The binder covers a largely helical surface of its target, a YlbF family regulator. Methionines, aromatic rings and other nonpolar side chains form a hydrophobic stretch, with arginines, acidic residues and glutamines around it. The binder is a 78-residue miniprotein that meets this surface mainly through its second and third helices.

Target sequence: MDTGLESGPVLEKTIELCEAIVSQPAFAALRRDIDTFMGDNEAMQLYRDVAEKGQELSFKQQSGAGLTLEDISSFEQQRENLLRNNVARAFIEAQQQLNRVQQNVTRYINKTFELGRVPGPEDFGSCGPECSCGG

Starting binder sequence: SEALLERLKAMPPREGFNIGLQLAHEAVEAAFAVSEEAKEKGEEGTEEGLERVYRAWRIANQYFEIFETLFDILKASQ

This is the structural model for those sequences.
């Protein structure tokens, strides 16, 4: 038997929360950044180039060779090329912001179960929403 | 995930960096494959196509952040 908890006021408010998230102007901007990235072959290739360079270094290490300072510098340069591209940078930051929104929502939900009451910002004093704290 | 990052950080920096990059490469290639499939099928505008593509790139970006952390650790160990 499904419980009434899954169809009651909690579910209704959860749907309202999801609607609020999707309706934020900042959410639409994040989606546009992702769509722009997926339509920009140069930005996508730069992202792929970093991953491919990493695989080359991994293969070198697996074959018994250590990484040289030139290997590290070359990889750092490839990473910088990616982040210098405005489309790729915006895409990476958009995903990071989506992750932060999800983390903030999750922190409030978890704190509610922990406290047995609705938390306020003051309830996050020891480990704020922007900091990584163990569960 | 955070648990994966902590495991990789506990390794010698060279080894953690190598594993982190292997995982990131696999995730990035998967995201490209999903994106190319959606384009070929004209699914870029459908809800299901968008969900698959966004999820793949979210995963790739999570591994990308992990390898960036491991790279910074490796650089500091030089």
């Amino acid at each position: 038997m499904d419980t009434g908890l899954e169809s009651g006021p909690v579910l209704e408010k959860t749907i309202e929360l999801c609607e609020a998230i999707v309706s934020q102007p900042a959410f639409a901007a994040l989606r546009r950044d992702i769509d722009t990235f997926m339509g920009d072959n140069e930005a996508m290739q730069l992202y792929r180039d970093v991953a491919e360079k990493g695989q080359e270094l991994s293969f070198k290490q697996q074959s018994g060779a250590g990484l040289t300072l030139e290997d590290i510098s070359s990889f750092e340069q490839q990473r910088e090329n990616l982040l210098r591209n405005n489309v790729a940078r915006a895409f990476i930051e958009a995903q990071q912001q989506l992750n932060r929104v999800q983390q903030n929502v999750t922190r409030y939900i978890n704190k509610t179960f922990e406290l047995g009451r609705v938390p306020g910002p003051e309830d996050f004093g020891s480990c704020g929403p922007e900091c990584s704290c163990g569960g | 995930s955070e648990a994966l990052l902590e495991r990789l950080k506990a390794m010698p920096p060279r080894e953690g960096f190598n594993i982190g990059l292997q995982l990131a490469h696999e995730a990035v290639e998967a995201a490209f494959a999903v994106s190319e499939e959606a384009k070929e099928k004209g699914e870029e505008g459908t809800e299901e196509g968008l969900e698959r593509v966004y999820r793949a790139w979210r995963i790739a970006n999570q591994y990308f952040e992990i390898f960036e952390t491991l790279f910074d650790i490796l650089k500091a160990s030089q």

Every structure and every effect on binding described here is computed rather than measured. Each variant is made from the baseline, the best design so far, and its edits carry forward only if it outranks that design.

The first variant changes glutamine 22 to phenylalanine in the binder's second helix, where the glutamine rests against target Ser58 and hydrogen bonds to it. The variant ranks worse than the baseline. It cannot be placed reliably on the target, so its contacts are unknown, but a phenyl ring cannot keep the hydrogen bond and may be too bulky for this polar spot.

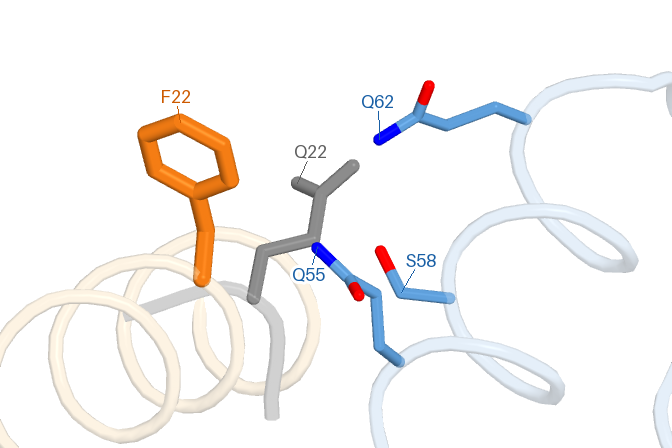
Glutamine 22 to phenylalanine near target Gln55, Ser58 and Gln62, with the old side chain gray, the new one orange and target residues blue. Only one of the repeated predictions is pictured each time, with dashes for its possible hydrogen bonds; only those that persist from model to model count as bonds in the text.

In the third helix, the edit phenylalanine 67 to histidine replaces a ring that lies against target Val50 and Phe75. The result is a poorer predicted binder. Histidine keeps the contact with Phe75 but loses Val50, which suggests that a smaller, more polar ring covers this hydrophobic patch less well.

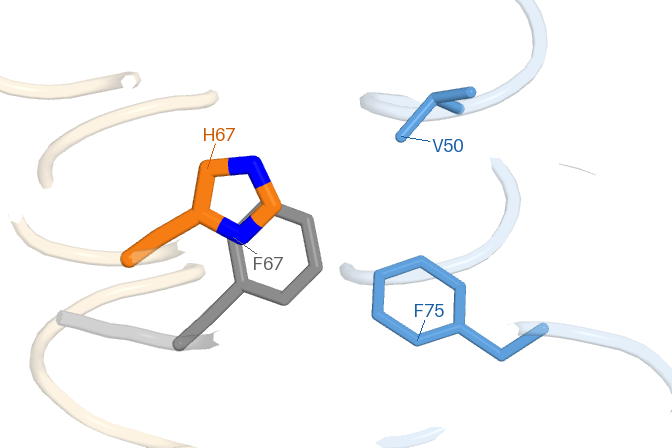
Phenylalanine 67 to histidine, with target Val50 and Phe75.

Earlier in the same helix comes tyrosine 54 to leucine. The tyrosine touches target Arg31 and Ile34 and hydrogen bonds to Asp35. This variant ranks about the same, so the baseline stays. Leucine gives up the hydrogen bond and settles against target Leu30 and Ile34, while binder Leu50 picks up target Arg31. The new packing may offset what is lost.

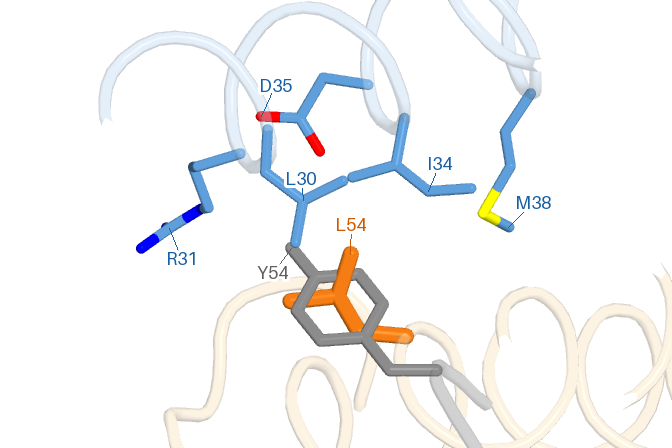
Tyrosine 54 to leucine among target Leu30, Arg31, Ile34 and Asp35.

One variant combines histidine 25 to tyrosine, tryptophan 57 to methionine and phenylalanine 71 to tyrosine. On the target, the histidine touches Ala51 and Gln55; the tryptophan sits among Phe37, Met38, Met44, Tyr47 and Phe91; and the phenylalanine meets Ile72, Phe75, Glu76 and Arg79. The combination is predicted to bind far worse, and it yields no dependable model of the complex. Removing the broad tryptophan ring from its hydrophobic cluster is a plausible cause, though the effects of the three edits cannot be separated.

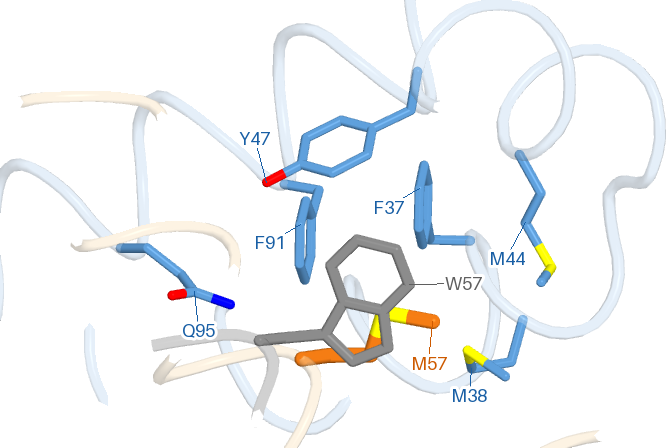
Tryptophan 57 to methionine, with target Phe37, Met38, Met44, Tyr47 and Phe91.

Glutamate 29 to arginine reverses a charge on the second helix. The glutamate forms a salt bridge with target Arg48 but also lies near the like-charged Glu52. Predicted binding is essentially unchanged. The arginine finds no lasting partner, so losing an attraction and relieving a repulsion may roughly cancel.

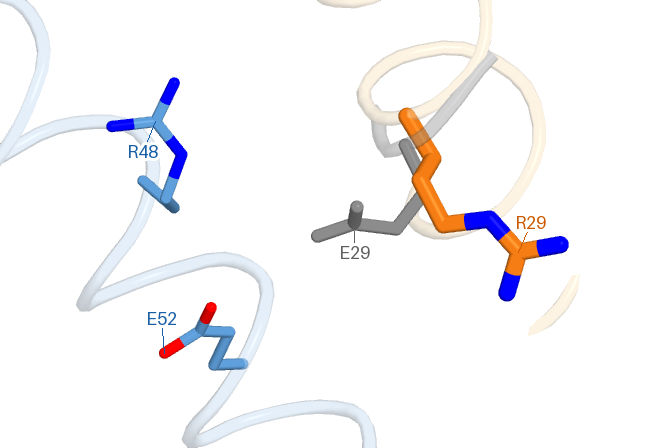
Glutamate 29 to arginine near target Arg48 and Glu52.

Another variant joins phenylalanine 17 to alanine, phenylalanine 32 to arginine and glutamine 78 to methionine. Binder Phe17 covers target Leu57, Leu67 and Phe75, binder Phe32 leans on target Met44 and Arg48, and the terminal glutamine only grazes target Leu69. The calculation disfavors this set and leaves its placement uncertain. Losing two aromatic contacts seems a likelier cause than altering the chain's end, but none of these edits is tested alone.

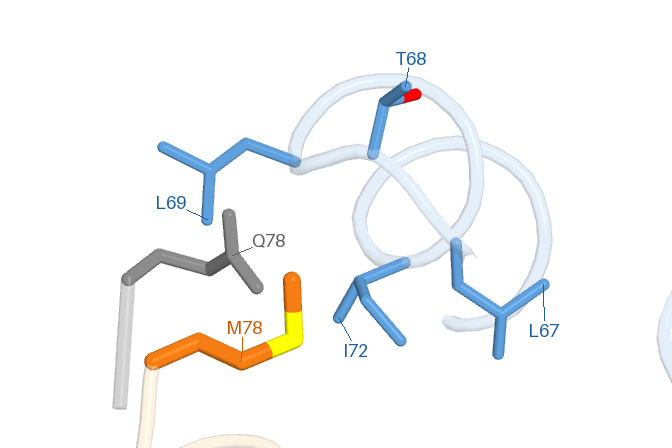
Glutamine 78 to methionine near target Leu67, Thr68, Leu69 and Ile72.

The edit tyrosine 54 to glutamate puts an acid in place of the ring that contacts target Arg31, Ile34 and Asp35. It ranks about level with the baseline. Glutamate still lies against Arg31 and Ile34, and it trades the hydrogen bond to Asp35 for a salt bridge with Arg31. With both charges nearby, the site apparently accepts either polar pairing.

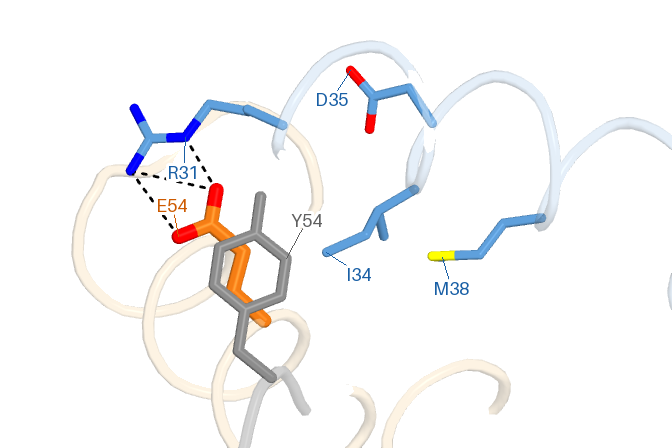
Tyrosine 54 to glutamate, with target Arg31, Ile34 and Asp35.

Asparagine 18 to arginine lengthens a second-helix side chain that rests on target Ser58. The variant is a poorer predicted binder. No trustworthy bound arrangement emerges, so the contacts cannot explain the result; a long, charged side chain may simply fit badly where a short amide sat.

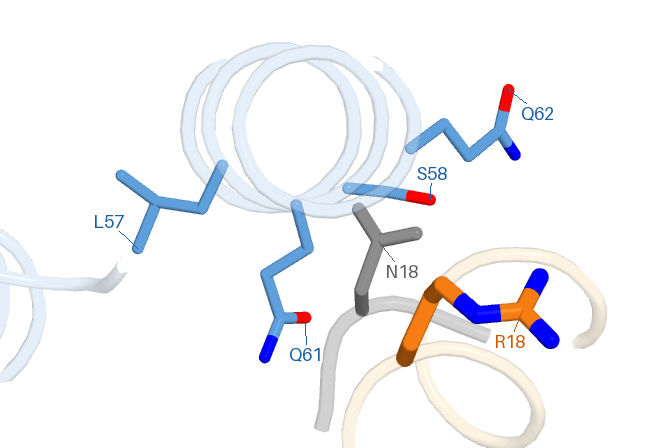
Asparagine 18 to arginine near target Leu57, Ser58, Gln61 and Gln62.

In the first helix, glutamate 2 to histidine alters a residue with no persistent contact on the target. The calculation has no real preference between the two. Histidine only brushes target Gln103, as might be expected of a position at the fringe of the interface. The starting design is still the baseline.

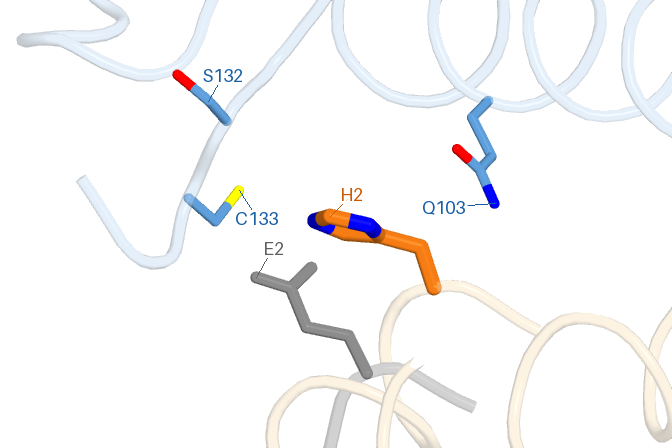
Glutamate 2 to histidine, with target Gln103, Ser132 and Cys133.

Leucine 21 to phenylalanine enlarges a second-helix residue that touches target Gly54 and Phe75. This variant is predicted to bind far better and becomes the baseline. The ring lies across target Gly54, Gln55 and Ser58, while binder Phe17 gains target Ser58 and binder Trp57 gains target Ile34. Glycine has no side chain and leaves a shallow hollow on a helix. In this design, a flat ring probably covers that hollow better than a branched leucine does.

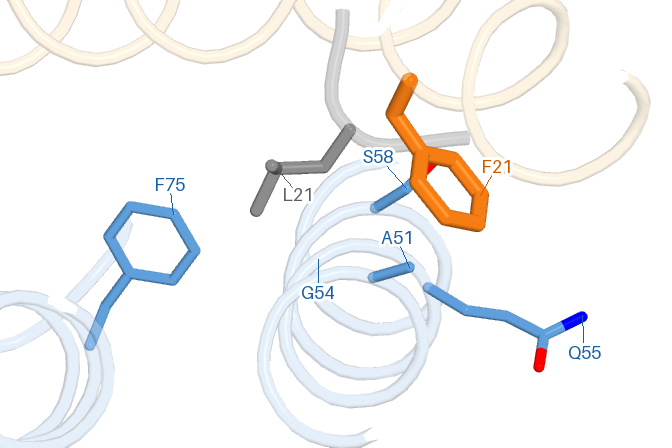
Leucine 21 to phenylalanine, with target Gly54, Gln55, Ser58 and Phe75.

With binder Phe21 in place, phenylalanine 71 to tyrosine is tried alone, adding a hydroxyl to a ring that now contacts target Ile72, Phe75 and Glu76. The variant ranks worse. Tyrosine hydrogen bonds to Glu76 and reaches target Arg79 but leaves Ile72, and binder Asn18 loses its hydrogen bond to target Gln61. In these surroundings, the new bond seems not to repay the disturbed packing.

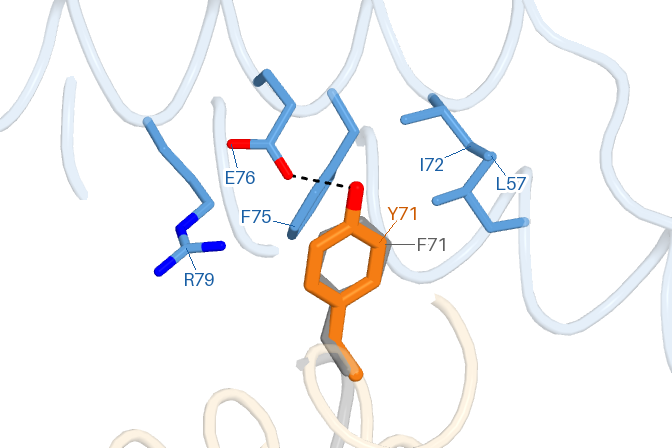
Phenylalanine 71 to tyrosine among target Ile72, Phe75, Glu76 and Arg79.

The next variant carries leucine 5 to lysine, glutamate 29 to aspartate and lysine 75 to glutamine. The leucine has no regular partner on the target, the glutamate pairs with target Arg48, and binder Lys75 lies along target Ile72 while forming a salt bridge with Glu76. Together the edits give a far poorer predicted binder. Neither the new lysine nor the shorter aspartate holds a target contact, and the glutamine keeps Ile72 but offers Glu76 a hydrogen bond without a charge. Losing both salt bridges may matter, although giving up the one at position 29 was tolerated earlier. Lysine at position 5 could also unsettle the binder's own fold.

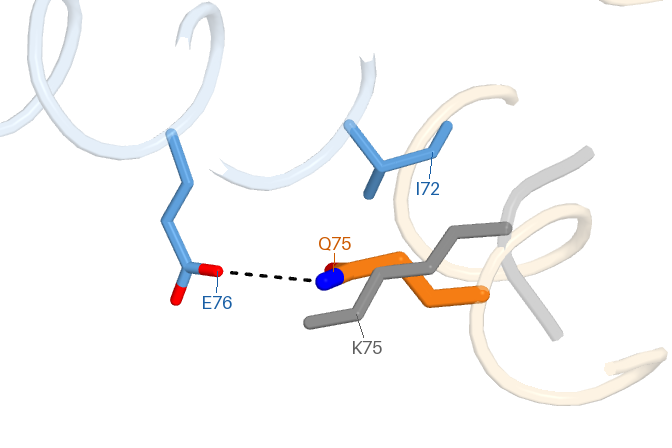
Lysine 75 to glutamine, with target Ile72 and Glu76.

Valine 53 to lysine changes a third-helix residue that touches target Met38. The calculation favors this variant, and it becomes the baseline. Lysine keeps the same partner, so the local contacts do not explain the gain. Its hydrocarbon stem can lie against methionine with the charge left in water, and lysine generally suits a helix better than valine does, which may help. Farther away, binder Phe21 exchanges target Gln55 for Phe75.

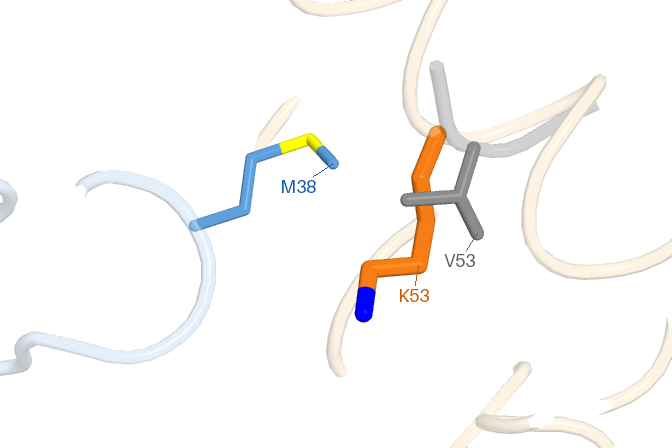
Valine 53 to lysine beside target Met38.

At the neighboring position, tyrosine 54 to arginine replaces a ring that now touches target Arg31, Ile34, Asp35 and Met38, with hydrogen bonds to Asp35 and the backbone of Arg31. The variant ranks about the same and is not kept. Arginine retains Met38 and forms a salt bridge with Asp35, but it also brings its positive charge near Arg31, which probably cancels the benefit.

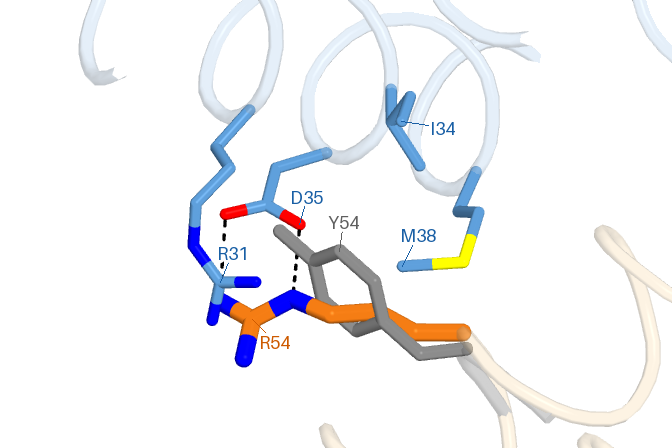
Tyrosine 54 to arginine, with target Arg31, Ile34, Asp35 and Met38.

Phenylalanine 67 to aspartate puts a short acid in place of the ring resting on target Val50 and Phe75. The variant is predicted to bind far worse, and its position on the target cannot be modelled with confidence. Burying a charge against nonpolar side chains is costly because it strips away water without supplying a partner. Together with the histidine result, this suggests a strong preference for a hydrophobic residue here.

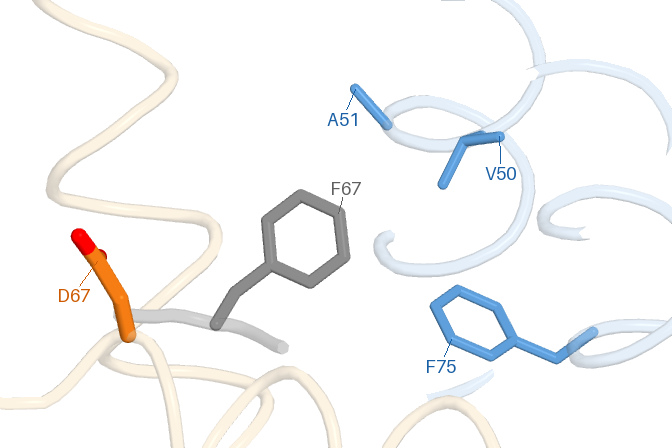
Phenylalanine 67 to aspartate, laid onto the earlier design's pose, with target Val50, Ala51 and Phe75.

A further variant combines phenylalanine 21 to alanine, glutamate 68 to leucine and phenylalanine 71 to tyrosine. In the baseline, binder Phe21 covers target Gly54, Ser58 and Phe75; binder Glu68 forms a salt bridge with target Arg79; and binder Phe71 meets target Ile72, Phe75 and Glu76. The variant ranks better, and all three edits enter the baseline.

Alanine touches only target Gly54, leucine lies against target Phe75 and Arg79, and tyrosine now hydrogen bonds to target Glu76 without leaving Ile72. The set thus removes a ring that helped earlier and includes a tyrosine that was disfavored alone. Perhaps the leucine takes over the covering of Phe75 while the smaller alanine lets the helices settle differently. No single edit can be credited, but the result shows why an edit has to be judged together with its neighbors.

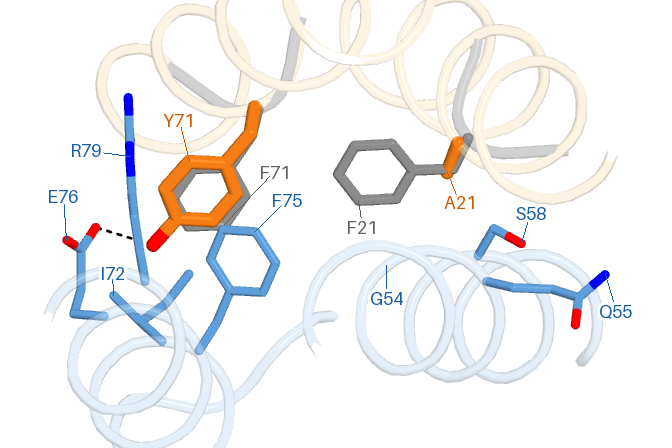
Phenylalanine 71 to tyrosine and phenylalanine 21 to alanine, with target Gly54, Ser58, Ile72, Phe75 and Glu76.

On this baseline, arginine 14 to glutamate is combined with lysine 53 to arginine and tyrosine 54 to arginine. Binder Arg14 touches target Gln61, the lysine rests on target Met38, and the tyrosine contacts target Arg31, Ile34 and Met38 while hydrogen bonding to Asp35. The variant is predicted to bind about equally well, so the baseline stands. Glutamate keeps Gln61, binder Arg53 adds a hydrogen bond to the backbone of target Met38, and binder Arg54 again pairs with target Asp35 close to Arg31. Binder Arg58, however, loses its contacts with target Leu98, Asn99 and Gln102, so gains and losses may balance.

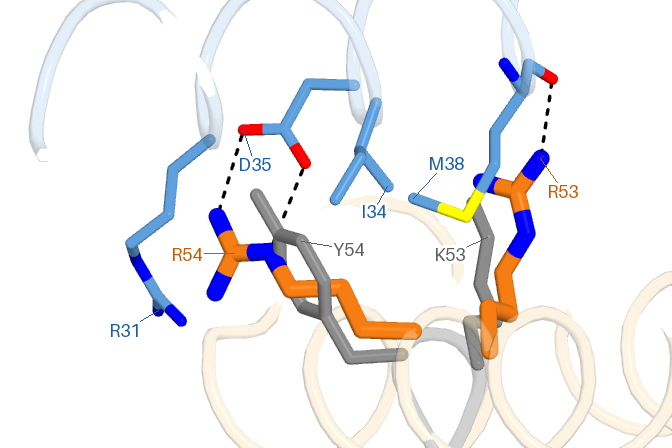
Tyrosine 54 to arginine and lysine 53 to arginine, with target Arg31, Ile34, Asp35 and Met38.

The best design overall differs from the start by leucine 21 to alanine, valine 53 to lysine, glutamate 68 to leucine and phenylalanine 71 to tyrosine. It is a far better predicted binder than the starting design, and its interface is modelled with confidence.

Final binder sequence: SEALLERLKAMPPREGFNIGAQLAHEAVEAAFAVSEEAKEKGEEGTEEGLERKYRAWRIANQYFEIFLTLYDILKASQ

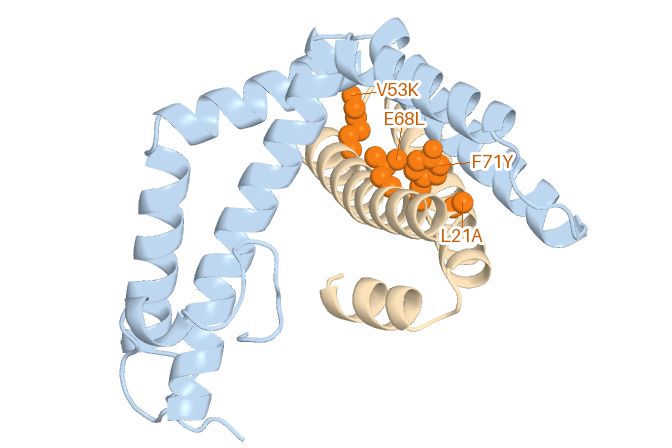
The whole final complex, with the target pale blue, the binder pale orange and the side chains that differ from the start as orange spheres.

For this target, the predictions favor large nonpolar side chains along the binder's third helix. Binder Trp57 fills the cluster around target Met38, Tyr47 and Phe91, binder Phe64 and Phe67 cover target Val50, and binder Phe67, Leu68 and Tyr71 surround target Phe75. The evidence is most direct at position 67, where both polar replacements are disfavored. Support for binder Trp57, and for Phe17 and Phe32 on the second helix, comes from contacts and combined edits. Position 21 takes a nonpolar residue opposite target Gly54, best chosen together with positions 68 and 71: phenylalanine is favored over leucine alongside binder Glu68 and Phe71, while the set of Ala21, Leu68 and Tyr71 ranks higher still.

Around this core, the predictions favor keeping the binder's amides at Asn18 and Gln22, lysine over valine at position 53, and probably the salt bridge from binder Lys75 to target Glu76. Binder positions 2 and 54 tolerate the replacements tried, as position 29 does arginine. The changes to avoid are polarity or charge at position 67, bulky replacements for the amides facing target Ser58, and the removal of several aromatic contacts or salt bridges at once.